# Tuning a minibinder against a peptidase M15A domain

The target is a peptidase M15A C-terminal domain-containing protein, and the sequence used here may be a single domain of it.

Target sequence: MKLTTNFSKEEFDSHDGAQMSNDILGNIKMVAQNLQVLRDYFGKPIKVNSGYRSPEHNAKVGGSPSSQHKLGKAADIVVSGETPERVLETIEQLIDTGQMQQGGLGLYDTFVHYDIRGTKARWDYSKNK

The binding site includes a target loop of small residues, G62 to S67, and a strand running from A121 to D124. The target also presents the aromatic rings of Y108, W123 and Y125, along with H113, D115 and R117.

The binder is a helical minibinder of 67 residues.

Starting sequence: QTILEKLFQIEESGEFDIAGQKMFIKYAKENGYTKYYNKAKAYFKAKDYLSVYELFKEFVKYVKAQQ

A model of the two together, with the target as the first chain:
Amino acid sequence: MKLTTNFSKEEFDSHDGAQMSNDILGNIKMVAQNLQVLRDYFGKPIKVNSGYRSPEHNAKVGGSPSSQHKLGKAADIVVSGETPERVLETIEQLIDTGQMQQGGLGLYDTFVHYDIRGTKARWDYSKNK
Amino acid sequence: QTILEKLFQIEESGEFDIAGQKMFIKYAKENGYTKYYNKAKAYFKAKDYLSVYELFKEFVKYVKAQQ
Repeated sequence: MKLTTNFSKEEFDSHDGAQMSNDILGNIKMVAQNLQVLRDYFGKPIKVNSGYRSPEHNAKVGGSPSSQHKLGKAADIVVSGETPERVLETIEQLIDTGQMQQGGLGLYDTFVHYDIRGTKARWDYSKNK
Repeated sequence: QTILEKLFQIEESGEFDIAGQKMFIKYAKENGYTKYYNKAKAYFKAKDYLSVYELFKEFVKYVKAQQ
């Protein structure tokens, strides 16, 4: 199911195969629209490592009980040929100009967490540099 | 930004995951929070991630009260 030019619903599916509710799918459509802005900016493929997580799958993989992934409001992403730091900086810039929705941004060693919670949240799991 | 500052941001974010659990356990070990370390390590080894999360919230509250 195509959501945007470069993103399909299946890329965001919970890895346990749980079905998205209509509310979850609505949130995933908004996430995909925001990632499409980022995709157009870089002109490079974006891999979605994790999108929607069912409550059961989230618990199994050690996600927080309050995780935005449970609401279908988050994606963990890698932009081909770009560092997580540059991806995060770019999303910050696109948020600041109103081109992407405000939310959570988490820096990991190999990916960036982006979510559309509406309020600013920032965290960093990368090794000290 | 210090590890403790990162842990406070992680708690505020609501996105305490496996990476956060490992960071918490390592920090507790290295900074002499032995009871927190022993409990968190045991829960983590048992894959009782909810208990690690609840303990982490208690830890953050405890450390902030000391400041």

Each round mutates the working design, meaning the best design so far. All structures and changes in binding are computed predictions, not measurements.

## Helix 4 and the approach to helix 2

Round 1 tests L50D, and the variant's predicted affinity for the target decreases. Binder L50, in helix 4, only grazes target P65, as does the aspartate that replaces it. Elsewhere, the backbone hydrogen bond between binder F16 and target S64 disappears. A charge in place of leucine may disturb the local packing that positions the binder's loop.

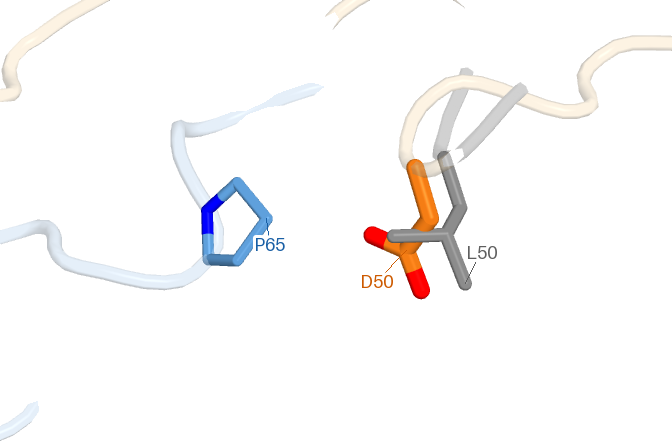
L50D beside target P65, with the old side chain in gray, the new one in orange and target residues in blue. The close-ups each come from a single predicted structure, whose polar contacts are dashed; the text follows the consensus of the predictions, so the two can differ.

In round 2, for the I3K+D17N variant, the computed affinity declines sharply. Binder position 3, in helix 1, has no lasting contact with the target in either form. Binder D17, in the loop before helix 2, hydrogen-bonds to target Y108 and rests against both Y108 and Y125. Asparagine keeps only glancing contacts, and binder A19 loses its packing against Y108. The carboxylate may be the better partner for the tyrosine hydroxyl, though I3K could share the blame.

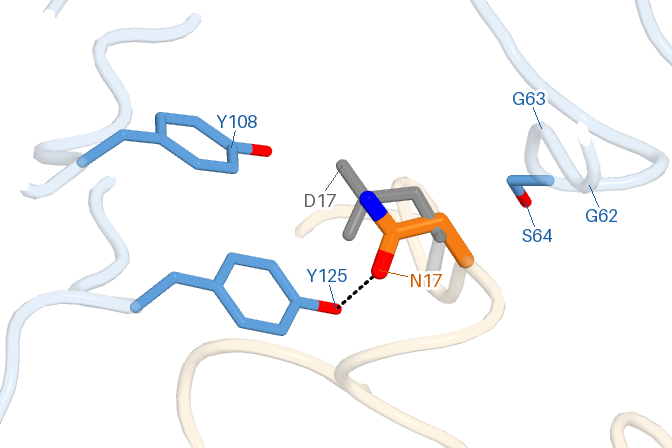
D17N among target G62, G63, S64, Y108 and Y125.

In round 3, binding under Y53H is predicted to be impaired. Both rings at this helix 4 position lie against target P65, and binder L50 gains contact with the proline too. The contacts do not explain the loss, although tyrosine's larger face may suit proline better.

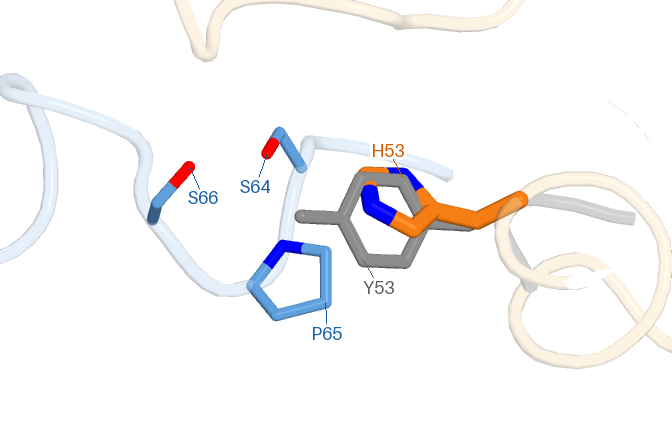
Y53H next to target S64, P65 and S66.

Round 4 brings D17A+Q21G: a worse binder, by prediction. Alanine gives up the hydrogen bond to target Y108 and makes a backbone one to Y125. Glycine removes the helix 2 side chain that bonded to the backbone of target G62. Binder I18 shifts from target G62 to V61, binder A19 leaves Y108, and helix 4 gains contacts with target S64 and P65. The new contacts apparently do not repay the lost ones, but the two mutations cannot be judged separately.

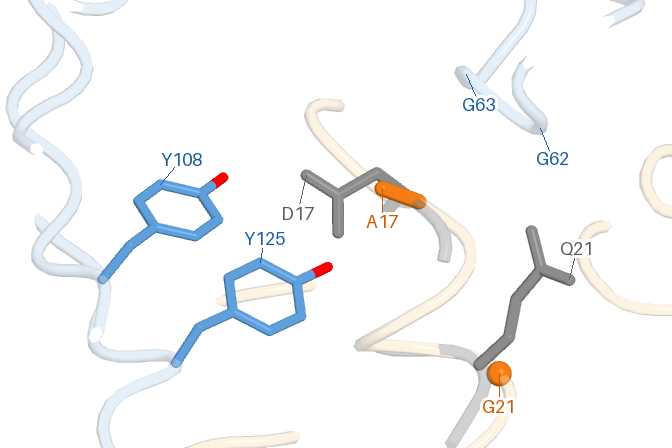
D17A+Q21G with target G62, G63, Y108 and Y125.

## The binder's loop and the face around target W123

In round 5, the E15Y variant's predicted affinity falls steeply. Binder E15 reaches from the loop to lie against target S67, H113 and W123. It forms a salt bridge with R117 and hydrogen bonds to S67 and the Q68 backbone, while its own backbone bonds to Y125. With tyrosine there, no reliable bound arrangement emerges. A bulky, neutral ring probably cannot serve this polar pocket.

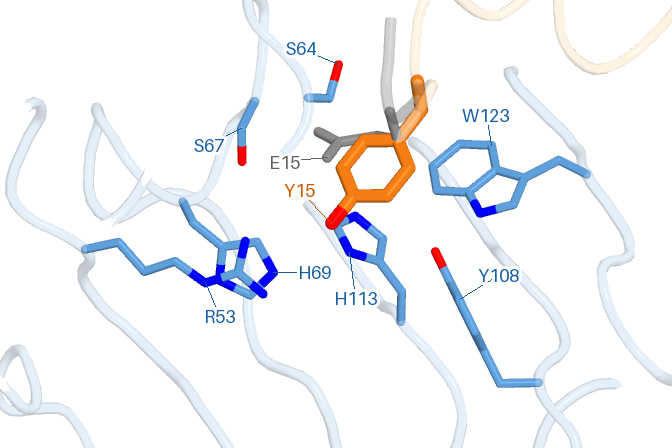
E15Y amid target residues including S67, H69, Y108, H113 and W123.

For the E15V+Y53L variant of round 6, modelled affinity drops a long way. The binder cannot be placed with confidence, so there are no new contacts to read. Valine lacks the reach and charge that glutamate offers target R117, and leucine removes the aromatic ring beside target P65. Either change could contribute.

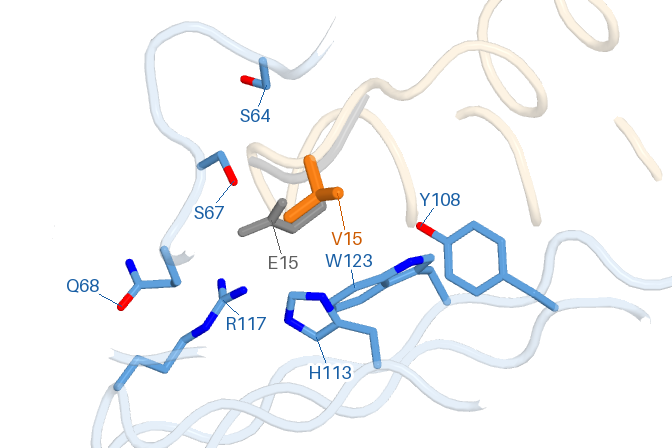
E15V laid onto the earlier design's pose, near target S67, Q68, H113, R117 and W123.

In round 7, binding under I10V is predicted to improve. Valine at this helix 1 position sits against target W123 and Y125, just as isoleucine does, and the only contact that changes is binder D17 losing its packing against Y125. That leaves the gain unexplained, though a side chain one carbon smaller may settle more easily against the rings. I10V joins the working design.

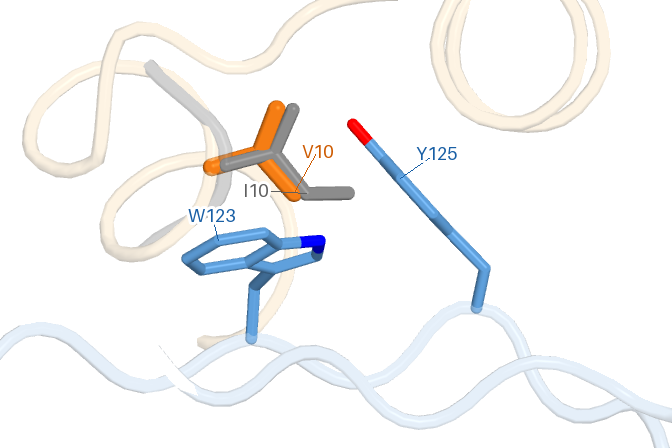
I10V against target W123 and Y125.

Round 8 tries D17M: a much worse predicted binder. Methionine abandons the hydrogen bond and packing with target Y108, instead touching target R53 and bonding through its backbone to Y125. Binder I18 also loses contact with target G62. This single mutation supports what rounds 2 and 4 suggest, that a short, charged acceptor suits the spot beside Y108.

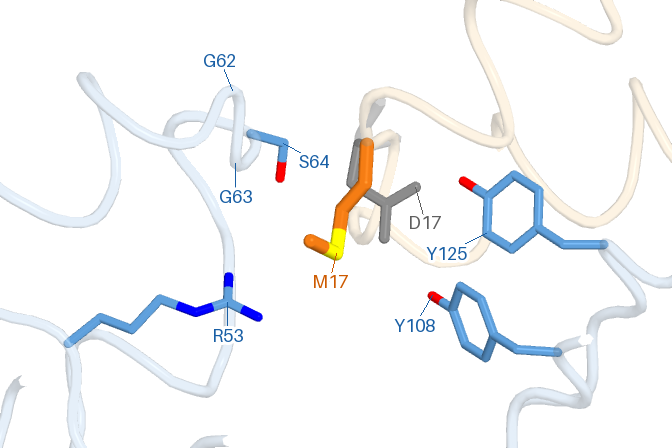
D17M with target R53, G62, G63, S64, Y108 and Y125.

In round 9, the E15R+G20S variant's computed affinity decreases greatly. No trustworthy pose is found. Binder G20, in helix 2, only brushes target Y125 beforehand, whereas E15 is deeply engaged. Arginine would bring a positive charge toward target R117, a plausible source of repulsion, though the serine's part is unknown.

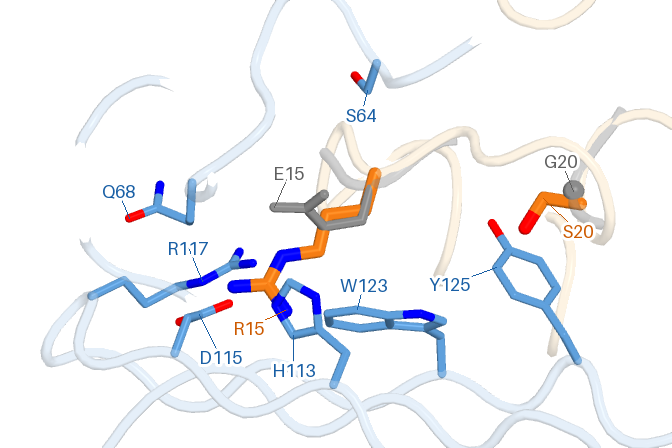
E15R+G20S laid onto the earlier design's pose, with target H113, D115, R117, W123 and Y125.

For E15Q, in round 10, predicted affinity declines severely. Glutamine touches target R117 and W123 and keeps the backbone bond to Y125, but the salt bridge and the bonds to S67 and Q68 are gone. Binder V10 also parts from target W123, and binder Q21 from target G62. Since glutamine nearly matches glutamate in shape, the charge seems to matter, even with the target's negative D115 nearby.

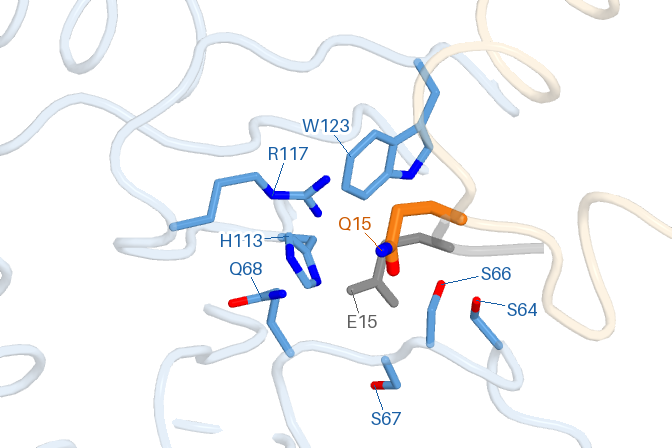
E15Q near target S67, Q68, H113, R117 and W123.

## Helix 1, the loop and the target strand

In round 11, binding under V10W+G14T is expected to weaken. Tryptophan keeps contact with target Y125 but not W123. In the loop, threonine retains glycine's backbone bond to target S64, while the bond to S66 becomes simple packing. Binder E12 gains a backbone bond to target R117, but the salt bridges from binder K6 to target D124 and from binder E15 to R117 both break. Extra bulk at either position may push the binder out of register.

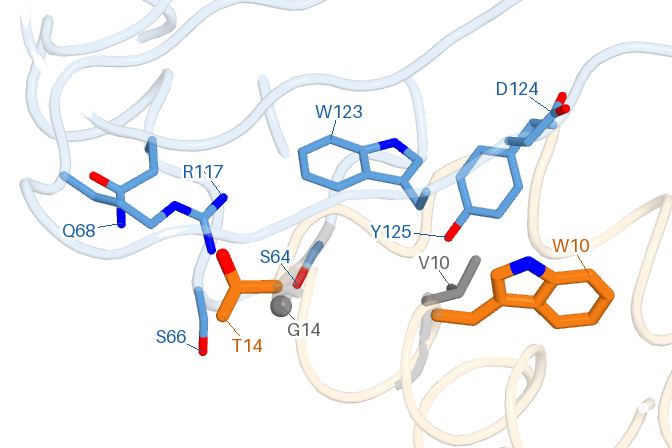
V10W+G14T with target S64, S66, R117, W123, D124 and Y125.

Round 12 introduces K6N+G20V: a far worse binder, as modelled. Asparagine in helix 1 trades the salt bridge with target D124 for a hydrogen bond to that residue's backbone. Valine presses against target Y125, while binder A19 loses that ring and binder V10 loses target W123. Binder Q9 and E12 pick up contacts along the target strand. Lost charge pairing, crowding at Y125 or both could account for the result.

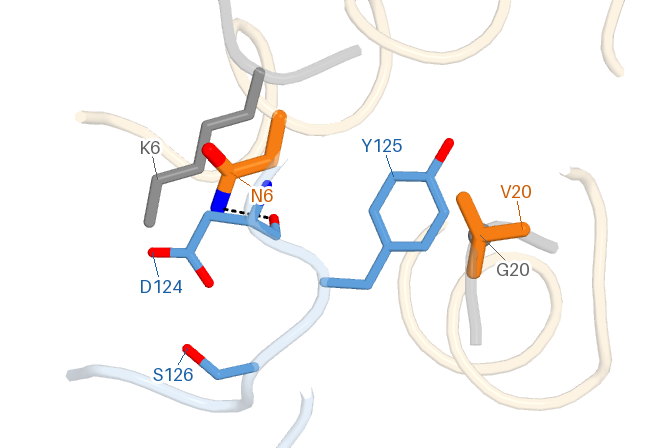
K6N+G20V beside target D124, Y125 and S126.

In round 13, the E15N variant's predicted affinity is greatly reduced. Asparagine hydrogen-bonds to target Y108 and keeps the contacts with W123 and Y125, but no longer engages S67, Q68, H113 or R117. As with glutamine, binder V10 loses target W123 and binder Q21 loses target G62. A shorter, neutral side chain can find a new partner, yet apparently cannot replace glutamate's network.

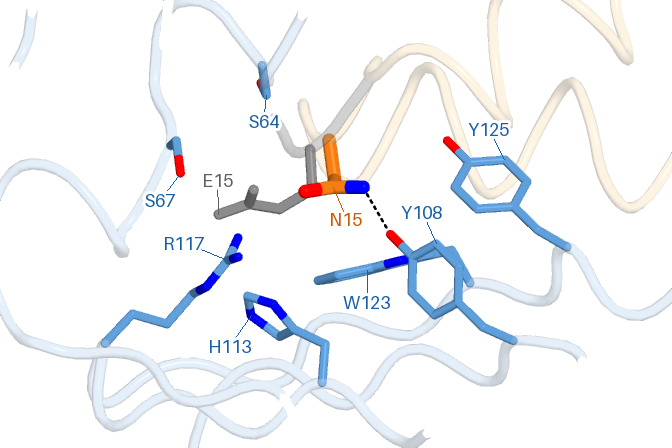
E15N among target S67, Y108, H113, R117, W123 and Y125.

For the K6R+K26D variant of round 14, computed affinity improves. Arginine preserves the packing and salt bridge with target D124 and adds hydrogen bonds to the backbone of D124 and S126. Its broad guanidinium group can donate in several directions at once, which makes it the likelier cause. Binder position 26, in helix 2, makes no sustained target contact before or after, but an indirect effect cannot be excluded. Both mutations enter the working design alongside I10V.

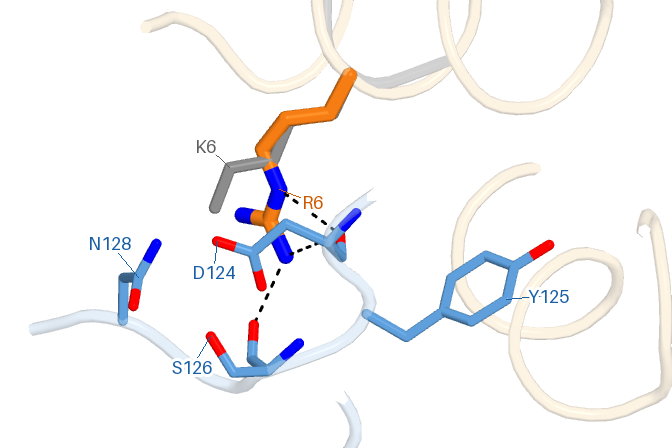
K6R with target D124, Y125, S126 and N128.

## Around target Y108 and R122

In round 15, binding under A19H+L55V is predicted to be strongly impaired. Histidine in helix 2 lies against target Y108 and Y125, as alanine does, while neither residue at binder position 55, in helix 4, steadily touches the target. Binder D17 gains packing and binder I18 gains a backbone bond to target G62. However, binder E15 loses its hold on target S67, and binder V10 slips off target W123. The larger side chain may shift the neighbouring loop, though this round alone cannot separate the mutations.

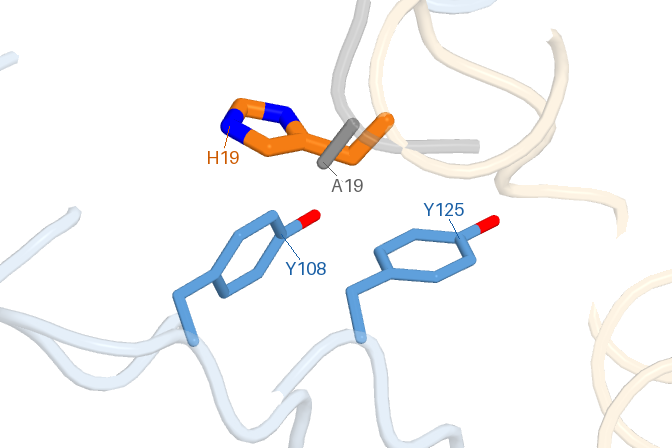
A19H beside target Y108 and Y125.

Round 16 tests Q9N: essentially no change in predicted binding. Both amides at this helix 1 position merely skim target R122 and W123, so shortening the side chain probably has little to disturb. The working design keeps Q9.

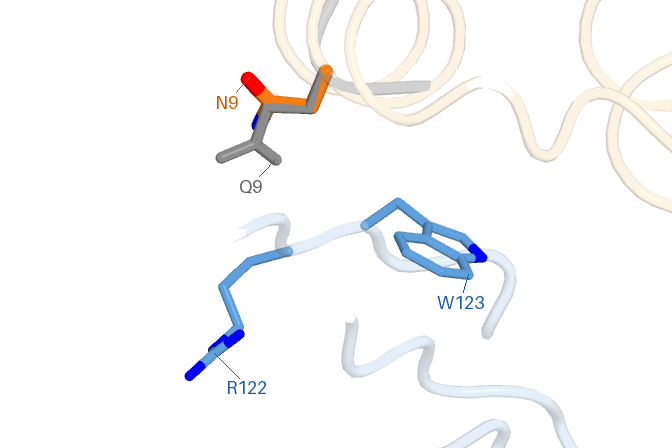
Q9N near target R122 and W123.

Round 17 takes A19H alone, and the variant's modelled affinity decreases. Histidine again touches target Y108 and Y125, and again binder E15 loses target S67 and binder V10 loses target W123. Those losses can now be traced to the histidine, suggesting that a small residue fits best by the tyrosines. The larger drop in round 15 implies an added cost from L55V, perhaps through the binder's own packing.

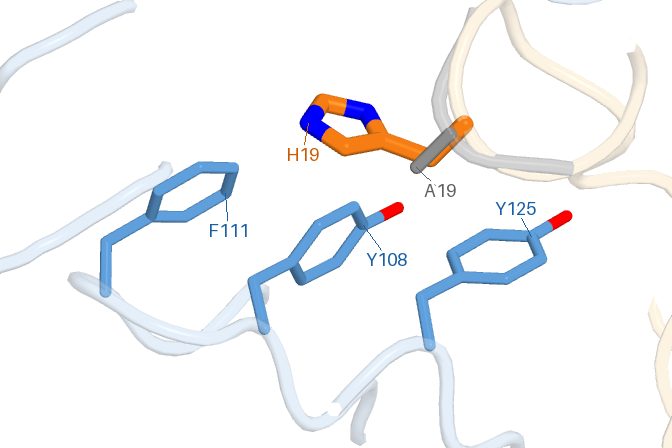
A19H with target Y108, F111 and Y125.

For S13M, in round 18, the expected affinity declines. Binder S13, at the end of helix 1, touches target W123 and bonds through its backbone to R117. Methionine spreads over target A121, R122 and W123 but loses that bond, and binder E15 loses its hydrogen bonds to target S67 and Q68. The wider nonpolar contact appears to come at the expense of the polar network next door.

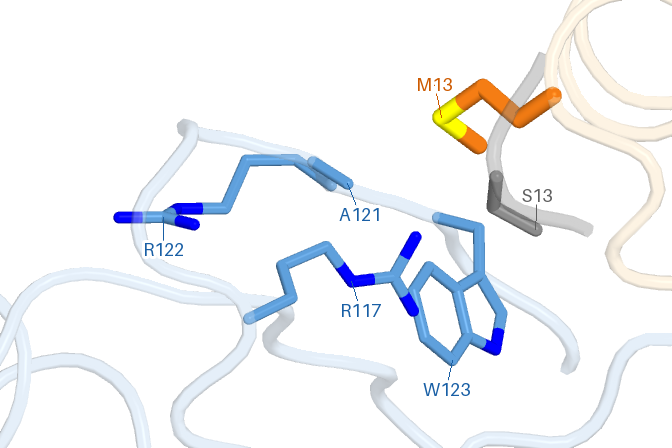
S13M beside target R117, A121, R122 and W123.

## The interface as a whole

The best design overall is K6R+I10V+K26D. It is predicted to bind far better than the starting design, and its interface is modelled with confidence.

Final sequence: QTILERLFQVEESGEFDIAGQKMFIDYAKENGYTKYYNKAKAYFKAKDYLSVYELFKEFVKYVKAQQ

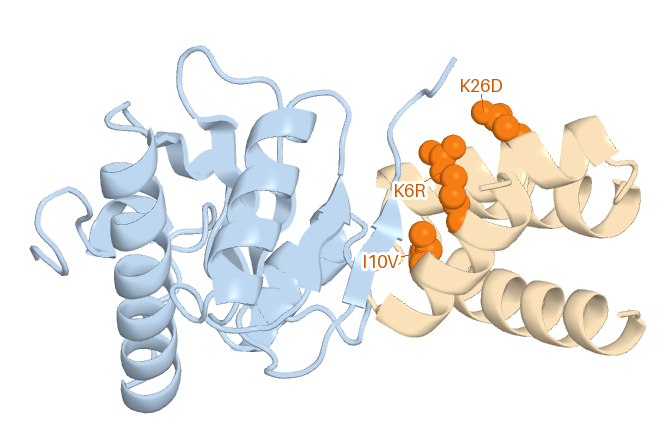
The whole final complex, with the target in pale blue, the binder in pale orange and the side chains of K6R+I10V+K26D as orange spheres.

The predictions favor a binder anchored by two acidic loop residues. Glutamate at position 15 pairs with target R117 and bonds to S67 and Q68, while aspartate at position 17 bonds to target Y108. Every variant that replaces either fares worse, including those with the closely related amides. Around them, the backbone of binder S13, G14 and F16 bonds to target R117, S64 and S66.

On helix 1, the predictions favor valine at position 10 against target W123 and Y125, and arginine at position 6 against target D124, although the arginine is tested only together with K26D. They also prefer serine at binder position 13, alanine at 19, and leucine at 50 and tyrosine at 53 near target P65. Binder I18, Q21 and Y49 meet target G62, and binder M23 meets Y125, but their individual preferences are untested. Binder position 9 tolerates a shorter amide.

The changes to avoid, on this computed evidence, are removing either loop charge, placing an acid at position 50, and adding bulk around the loop and the target's aromatic rings. Larger side chains there often create new contacts while displacing the hydrogen bonds and salt bridges that seem to matter more.